The surface that the binder covered on its target, a phage transcriptional regulator of the ArpU family, had two parts: a largely hydrophobic face formed by several helices and bordered by polar residues, and a strand near the C-terminus. The binder was an 86-residue minibinder. Each substitution's effect on binding was assessed by computation, and the structures too were computed rather than measured.

Target sequence: MERSWCAAIEEGLAYYRKNDPLRADLFELRYVQHRTEDDVIDQLHIGRTTYQKAHQDLLSTIAVYAAERGVFYRETES

Starting binder sequence: MVLRIYLEIDGTPYEHTVDANTKEEGVEQLKEILRELGFPEAVPELQDAADGLEEPNDDKAIDKLILILIALIAISVALRRMRASQ

The predicted pose of the binder on its target:
């Protein structure tokens, strides 16, 4: 199957809509609707600490799906 | 530490090297990668993520920031494709 950055986003969002809709809503408001961090916190009725953790977890999950799709690869040099 | 990052965007391969010993050096190099790839809108997001990252080990912090970089690239590409289809 074709590897793409869009597939990583779609896979991550599908997982969150099913298993953790708060993170799917965060992505939609923050990145698709271009809402500010404060607007997202307000709309979702969460605290700033909860927002920061959810946001970091969202980004980490997307990165994992991207790596599994092979669009990203790293190696250590010394 | 020295890391090589390999990416493919729209069929074009990219290779970048991160040669950083501190989180701060790593952040600046990752921001430059975003600029070189054409995603300057993601630079403030990378800085914000770095500011909120609670990882005292510099090598581990850089590893986590590389993952954040990849997520921001994925988001930027996806959003551009959505806009381009309009």
């Amino acid at each position: 199957m074709e590897r793409s950055w869009c597939a990583a986003i779609e896979e991550g969002l599908a997982y969150y809509r099913k298993n953790d809709p708060l993170r799917a809503d965060l992505f939609e408001l923050r990145y698709v609707q271009h809402r500010t961090e404060d607007d997202v916190i307000d709309q979702l009725h969460i605290g700033r600490t909860t927002y920061q953790k959810a946001h970091q977890d969202l980004l980490s999950t997307i990165a994992v799906y991207a790596a599994e799709r092979g669009v990203f690869y790293r190696e250590t040099e010394s | 530490m020295v890391l090589r990052i390999y990416l493919e965007i729209d069929g074009t391969p990219y290779e970048h090297t991160v040669d950083a010993n501190t989180k701060e050096e790593g952040v600046e190099q990752l921001k430059e990668i975003l600029r070189e790839l054409g995603f300057p809108e993601a630079v403030p997001e990378l800085q914000d993520a770095a500011d909120g990252l609670e990882e005292p080990n510099d090598d581990k912090a850089i590893d986590k920031l590389i993952l954040i970089l990849i997520a921001l690239i994925a988001i930027s590409v996806a959003l551009r494709r959505m806009r381009a289809s309009q």

In the starting model, binder strand 1 paired with the target's backbone from V71 to E77. Binder helix 3 lay across target W5, I9, F27, Y31, L59, I62, A63 and F72, while helix 2 reached target R30 and Q56. Each trial modified the reference, meaning the best design up to that point, and was compared with it. All substitutions were in the binder.

In trial 1, introducing L7→N was predicted to leave binding intact. The leucine, on strand 1, had rested against target W5, whereas the asparagine made no lasting contact, and the backbone hydrogen bonds of binder V2 and R4 shifted two residues along the target strand. Several other binder side chains also covered W5, which may explain the tolerance. The starting design remained the reference.

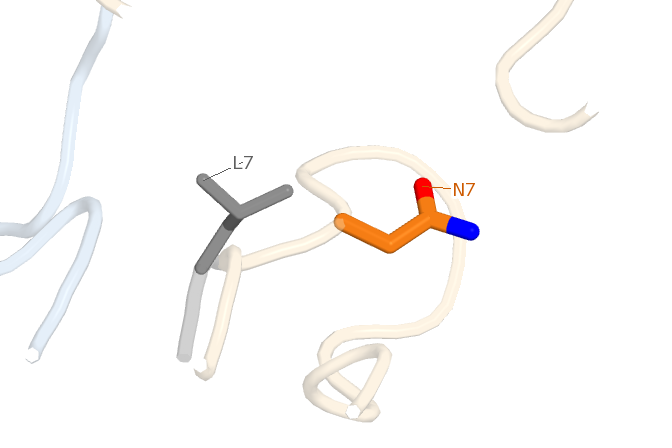
L7→N, with the old binder laid onto the new pose, the old side chain gray and the new one orange; target residues, otherwise blue, are too distant to be drawn. These views use one predicted model apiece and draw its polar contacts as dashes; the text counts only contacts that most of the models share.

In trial 2, I68→R with A71→M, both on helix 3, appeared to compromise predicted binding. I68 had lain against target L59; the arginine instead hydrogen-bonded to target H55 and came close to the like charge of target R30. M71 kept the alanine's contacts with target L59 and I62 and added Y31 and L58, while binder L67 lost target A63. Charge repulsion or crowding could have been responsible, and neither substitution was kept.

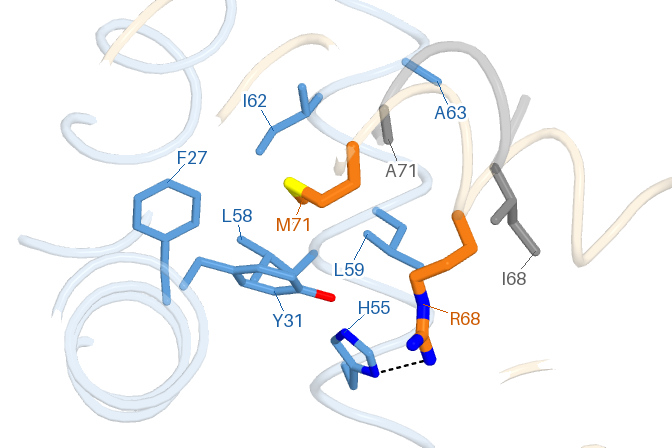
I68→R and A71→M, shown with target residues including Y31, H55, L58, L59 and I62.

In trial 3, V2→R on strand 1 with I70→V on helix 3 seemed to favor complex formation in the model, relative to the reference. R2 preserved the backbone hydrogen bond to target E77 and added a salt bridge to its acidic side chain. The smaller V70 still touched target W5, A63 and F72, and binder L67 now reached F72 as well. Either charge pairing or an easier hydrophobic fit could have helped, and both substitutions were carried forward.

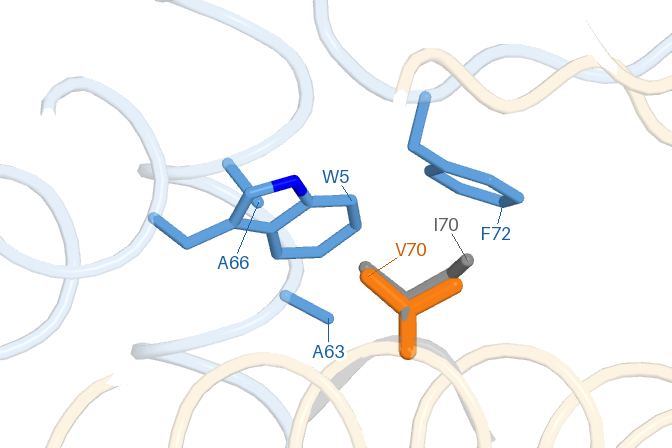
I70→V among target W5, A63, A66 and F72.

In trial 4, introducing L3→T on strand 1 was predicted to raise binding. The leucine had contacted only target T76. The threonine lay against target R74 and T76 and hydrogen-bonded to the latter, which binder M1 also came to touch. A small hydroxyl-bearing residue with a preference for strands plausibly suited this polar stretch better than leucine. T3 became part of the reference.

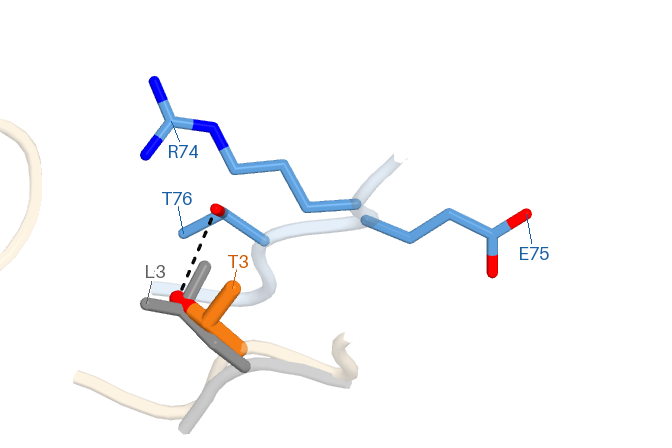
L3→T beside target R74, E75 and T76.

In trial 5, R2→P appeared neutral in the calculation. In this reference R2 held target E77 by a backbone hydrogen bond alone. Proline, which has no amide hydrogen to donate, lost that bond and only grazed target E75, T76 and E77. The tip of the strand pairing therefore seemed to contribute little. R2 was retained.

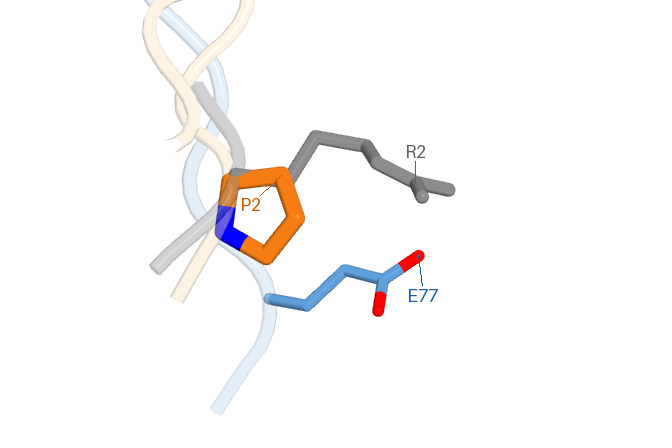
R2→P next to target E77.

In trial 6, I66→S on helix 3 seemed to disfavor the modelled complex strongly. The isoleucine had sat against the ring of target F72, and the serine exchanged that contact for a hydrogen bond to target R74. Binder I75 and A78 gained contacts with target I62 and I9, respectively, but these additions apparently could not compensate for the lost hydrophobic cover on F72. The serine was discarded.

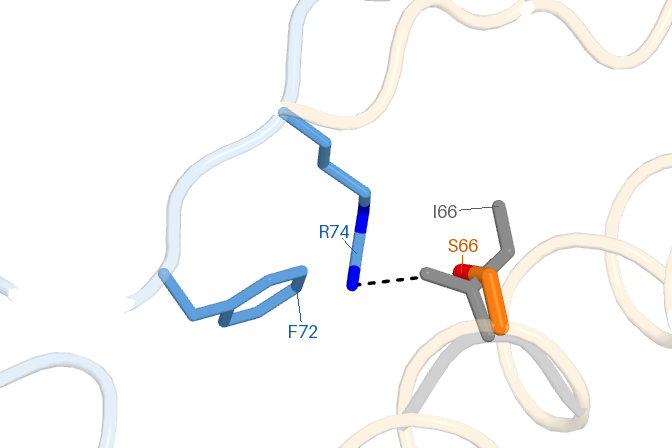
I66→S with target F72 and R74.

In trial 7, introducing R2→Y was predicted to preserve binding. The tyrosine kept the backbone hydrogen bond to target E77 and also leaned against that residue. With arginine, proline and tyrosine faring alike, position 2 seemed to have little side-chain preference. This hinted, without proof, that the gain in trial 3 owed more to V70. The reference was unchanged.

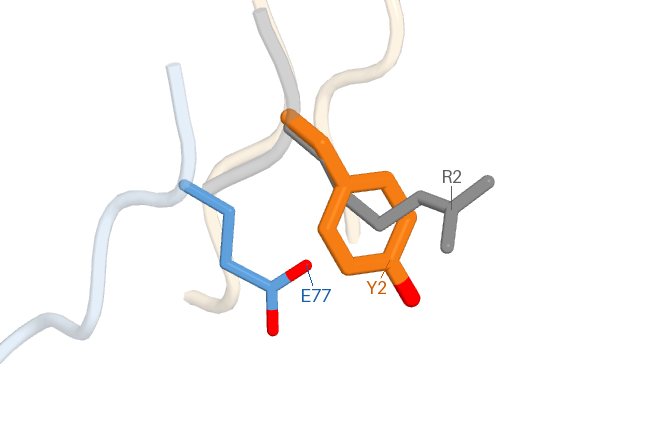
R2→Y alongside target E77.

In trial 8, A71→L with R81→L, both on helix 3, appeared to weaken computed binding. L71 extended beyond target L59 and I62 to F27 and Y31, and L81 touched target E2 as well as the arginine's partner, C6. Some contacts formed elsewhere, but three were lost: binder I9 with target W5, binder G52 with target Q56, and binder L67 with target A63. The first and last had also vanished in trial 2, suggesting that bulk at position 71 shifted the binder. The pair was not adopted.

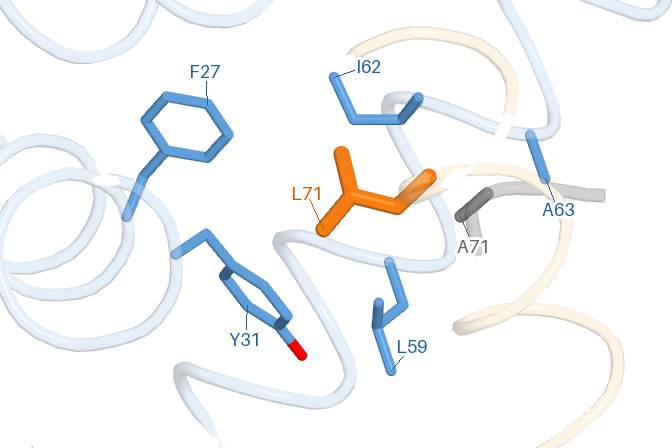
A71→L among target F27, Y31, L59, I62 and A63.

In trial 9, L72→W on helix 3 seemed to make predicted complex formation far less favorable than for the reference. The leucine had only brushed target Y31, whereas the tryptophan lay against it. Binder R83 gained a hydrogen bond to target H34, but backbone hydrogen bonds between binder G52 and target Q56 and between binder D63 and target R74 disappeared. The large indole may have disturbed the seating of the helices, although the contacts alone did not account for so large a drop. L72 stayed.

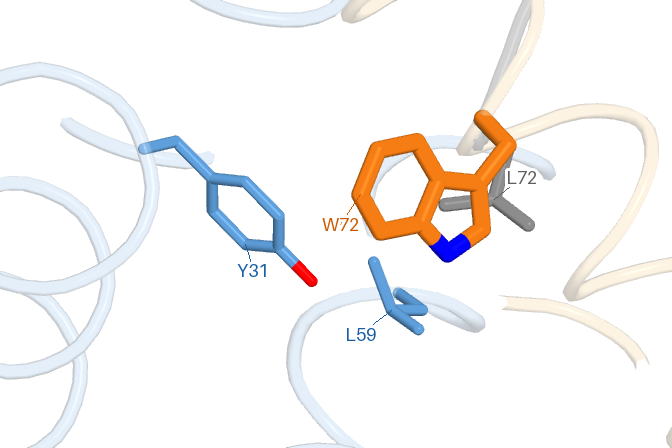
L72→W with target Y31 and L59.

In trial 10, introducing R81→L alone was predicted to leave binding as it was. As in trial 8, the leucine maintained the contact with target C6 and added one with E2. Because both trials shared a reference, this result pointed to A71→L as the likely cause of the earlier decline. The leucine was not carried forward.

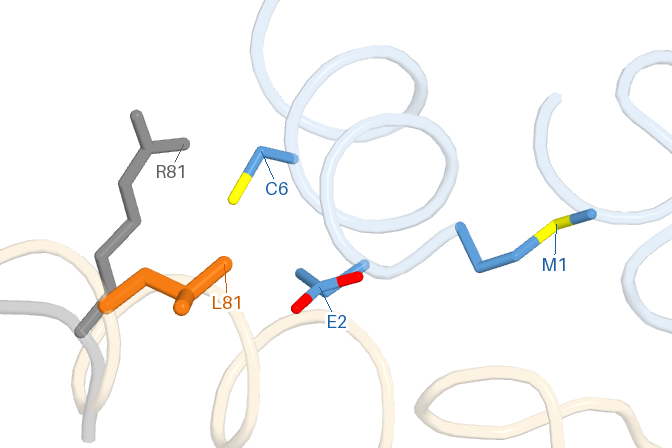
R81→L near target M1, E2 and C6.

In trial 11, E8→D on strand 1 appeared to be neutral for modelled binding. Both acidic residues made backbone hydrogen bonds with target W5 and V71, and the aspartate additionally touched target M1. Since those bonds ran through the backbone, shortening the side chain presumably cost little. The reference kept E8.

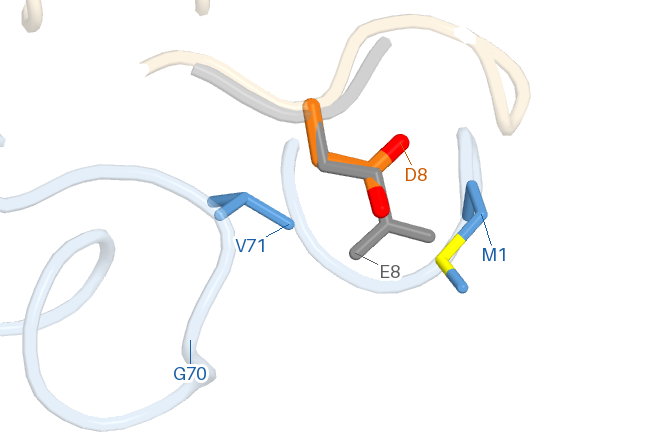
E8→D beside target M1, G70 and V71.

In trial 12, A49→I on helix 2 seemed to favor complex formation over the reference in the computation. The alanine had scarcely reached target Q56, while the longer isoleucine settled against target H55. Binder E45 also gained a hydrogen bond to target Y31, and binder A78 a contact with target C6. The branched side chain probably filled space left open between helix 2 and the target, and I49 entered the reference.

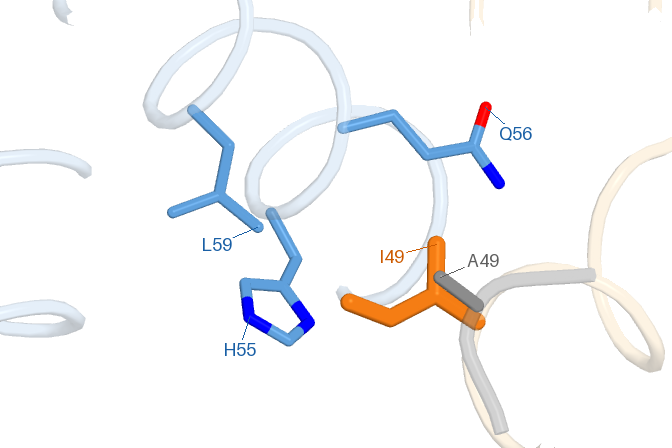
A49→I with target H55, Q56 and L59.

In trial 13, introducing A78→M on helix 3 was predicted to strengthen binding. The alanine had touched target C6, whereas the methionine reached target I9 and F27. Nearby, binder V77 gained a contact with target E2, and binder R81 moved from C6 to E2. A long, flexible, nonpolar side chain seemed well suited to a hydrophobic patch that alanine could not fully cover. M78 was carried forward.

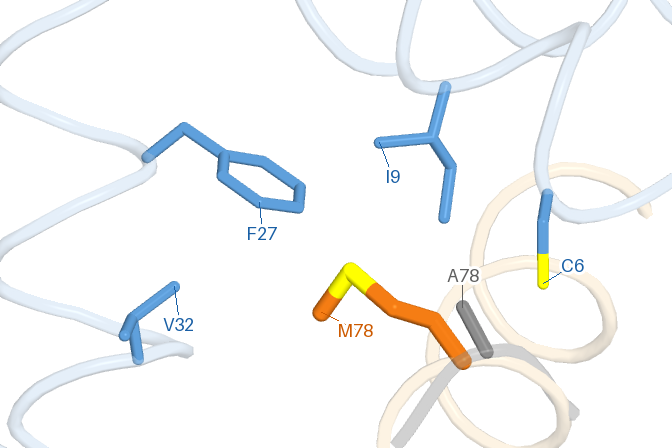
A78→M among target C6, I9, F27 and V32.

In trial 14, I66→F appeared to compromise predicted binding severely. The phenylalanine did not take over the isoleucine's contact with target F72 and only skimmed R74. Binder L67 lost target F72 and R74, and binder T3 no longer rested against target T76. Taken with the serine variant, this suggested that position 66 needed a particular shape as well as hydrophobicity, since both replacements gave up F72. I66 was retained.

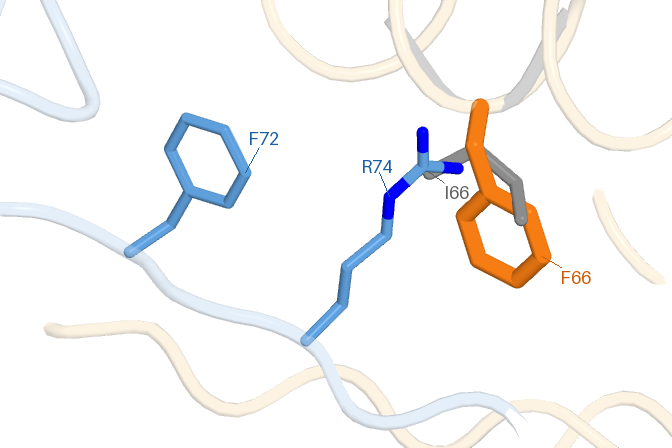
I66→F next to target F72 and R74.

In trial 15, L53→I, in the loop after helix 2, seemed to leave modelled complex formation unaffected. Both isomers made only glancing contact with target Q56. Binder K64 gained a hydrogen bond to Q56, and binder R81 ceased to lie against target E2. A conservative exchange at the periphery probably had little to alter, and the reference stood.

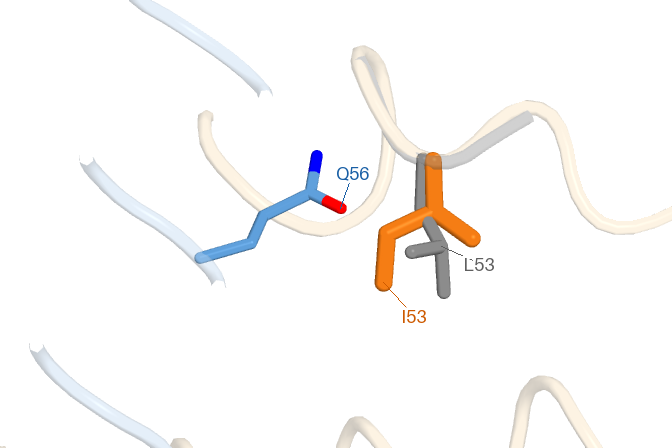
L53→I near target Q56.

In trial 16, introducing Y6→T on strand 1 was predicted to leave binding intact. The tyrosine had lain against target Y73 and E75 and hydrogen-bonded to E75. The threonine gave up all of these side-chain interactions but kept the backbone hydrogen bond with Y73, implying that strand pairing mattered more here than the aromatic ring. Y6 remained in the reference.

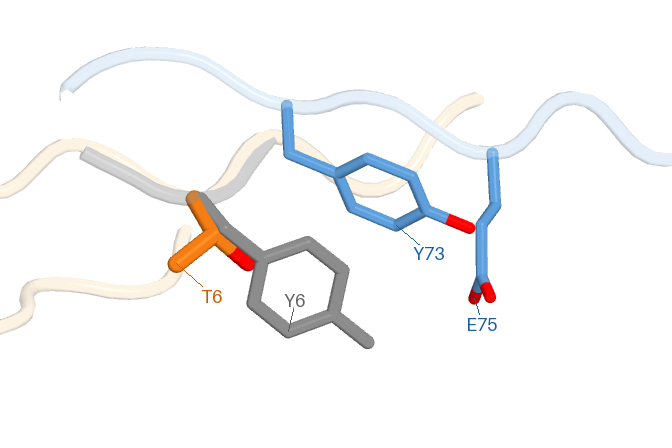
Y6→T alongside target Y73 and E75.

In trial 17, R81→E appeared neutral in the prediction. The arginine had formed a salt bridge with target E2, and the glutamate lay against target M1 and C6 instead. Positive, negative and nonpolar residues had thus performed similarly at this end of helix 3, so the salt bridge seemed dispensable. The substitution was not kept.

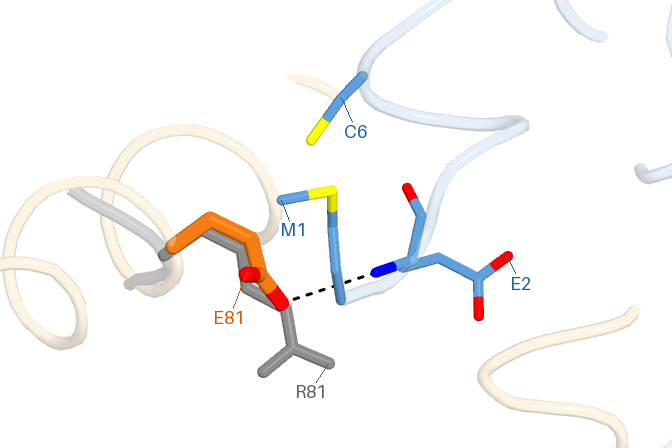
R81→E with target M1, E2 and C6.

The best design overall was the one from trial 13, carrying V2→R, L3→T, A49→I, I70→V and A78→M. It was predicted to bind far better than the starting design, and its interface was modelled with confidence.

Final binder sequence: MRTRIYLEIDGTPYEHTVDANTKEEGVEQLKEILRELGFPEAVPELQDIADGLEEPNDDKAIDKLILILVALIAISVMLRRMRASQ

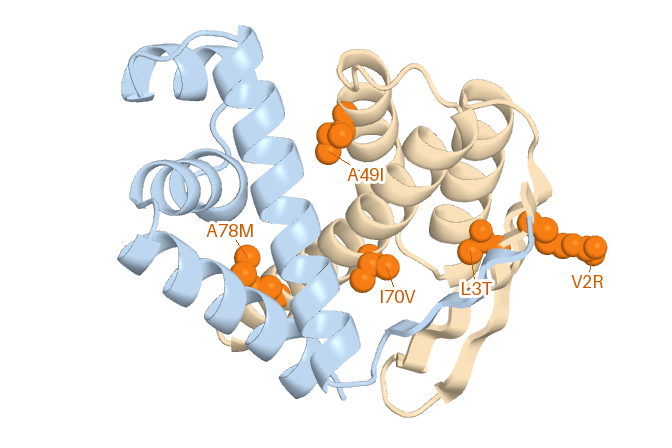
The whole final complex, with the target pale blue, the binder pale orange and the side chains that differ from the start as orange spheres.

The predictions favored a binder that paired a strand with the target's C-terminal strand and laid a closely fitted nonpolar helix across the adjoining face. On that helix, they favored isoleucine at position 66 against target F72, alanine at 71 against target L59 and I62, leucine rather than tryptophan at 72, and methionine at 78 reaching target I9 and F27. Valine at 70 fitted among target W5, A63 and F72, although its benefit was never isolated. Elsewhere, they favored isoleucine at binder position 49 against target H55, and threonine at 3, hydrogen-bonded to target T76. Binder positions 2, 6, 7, 8, 53 and 81 tolerated the replacements tried. The changes to avoid were a small polar or an aromatic residue at 66, tryptophan at 72, probably larger side chains at 71, and possibly a positive charge at 68 near target R30. Added bulk was favored only where there seemed to be room for it without displacing the rest of the interface.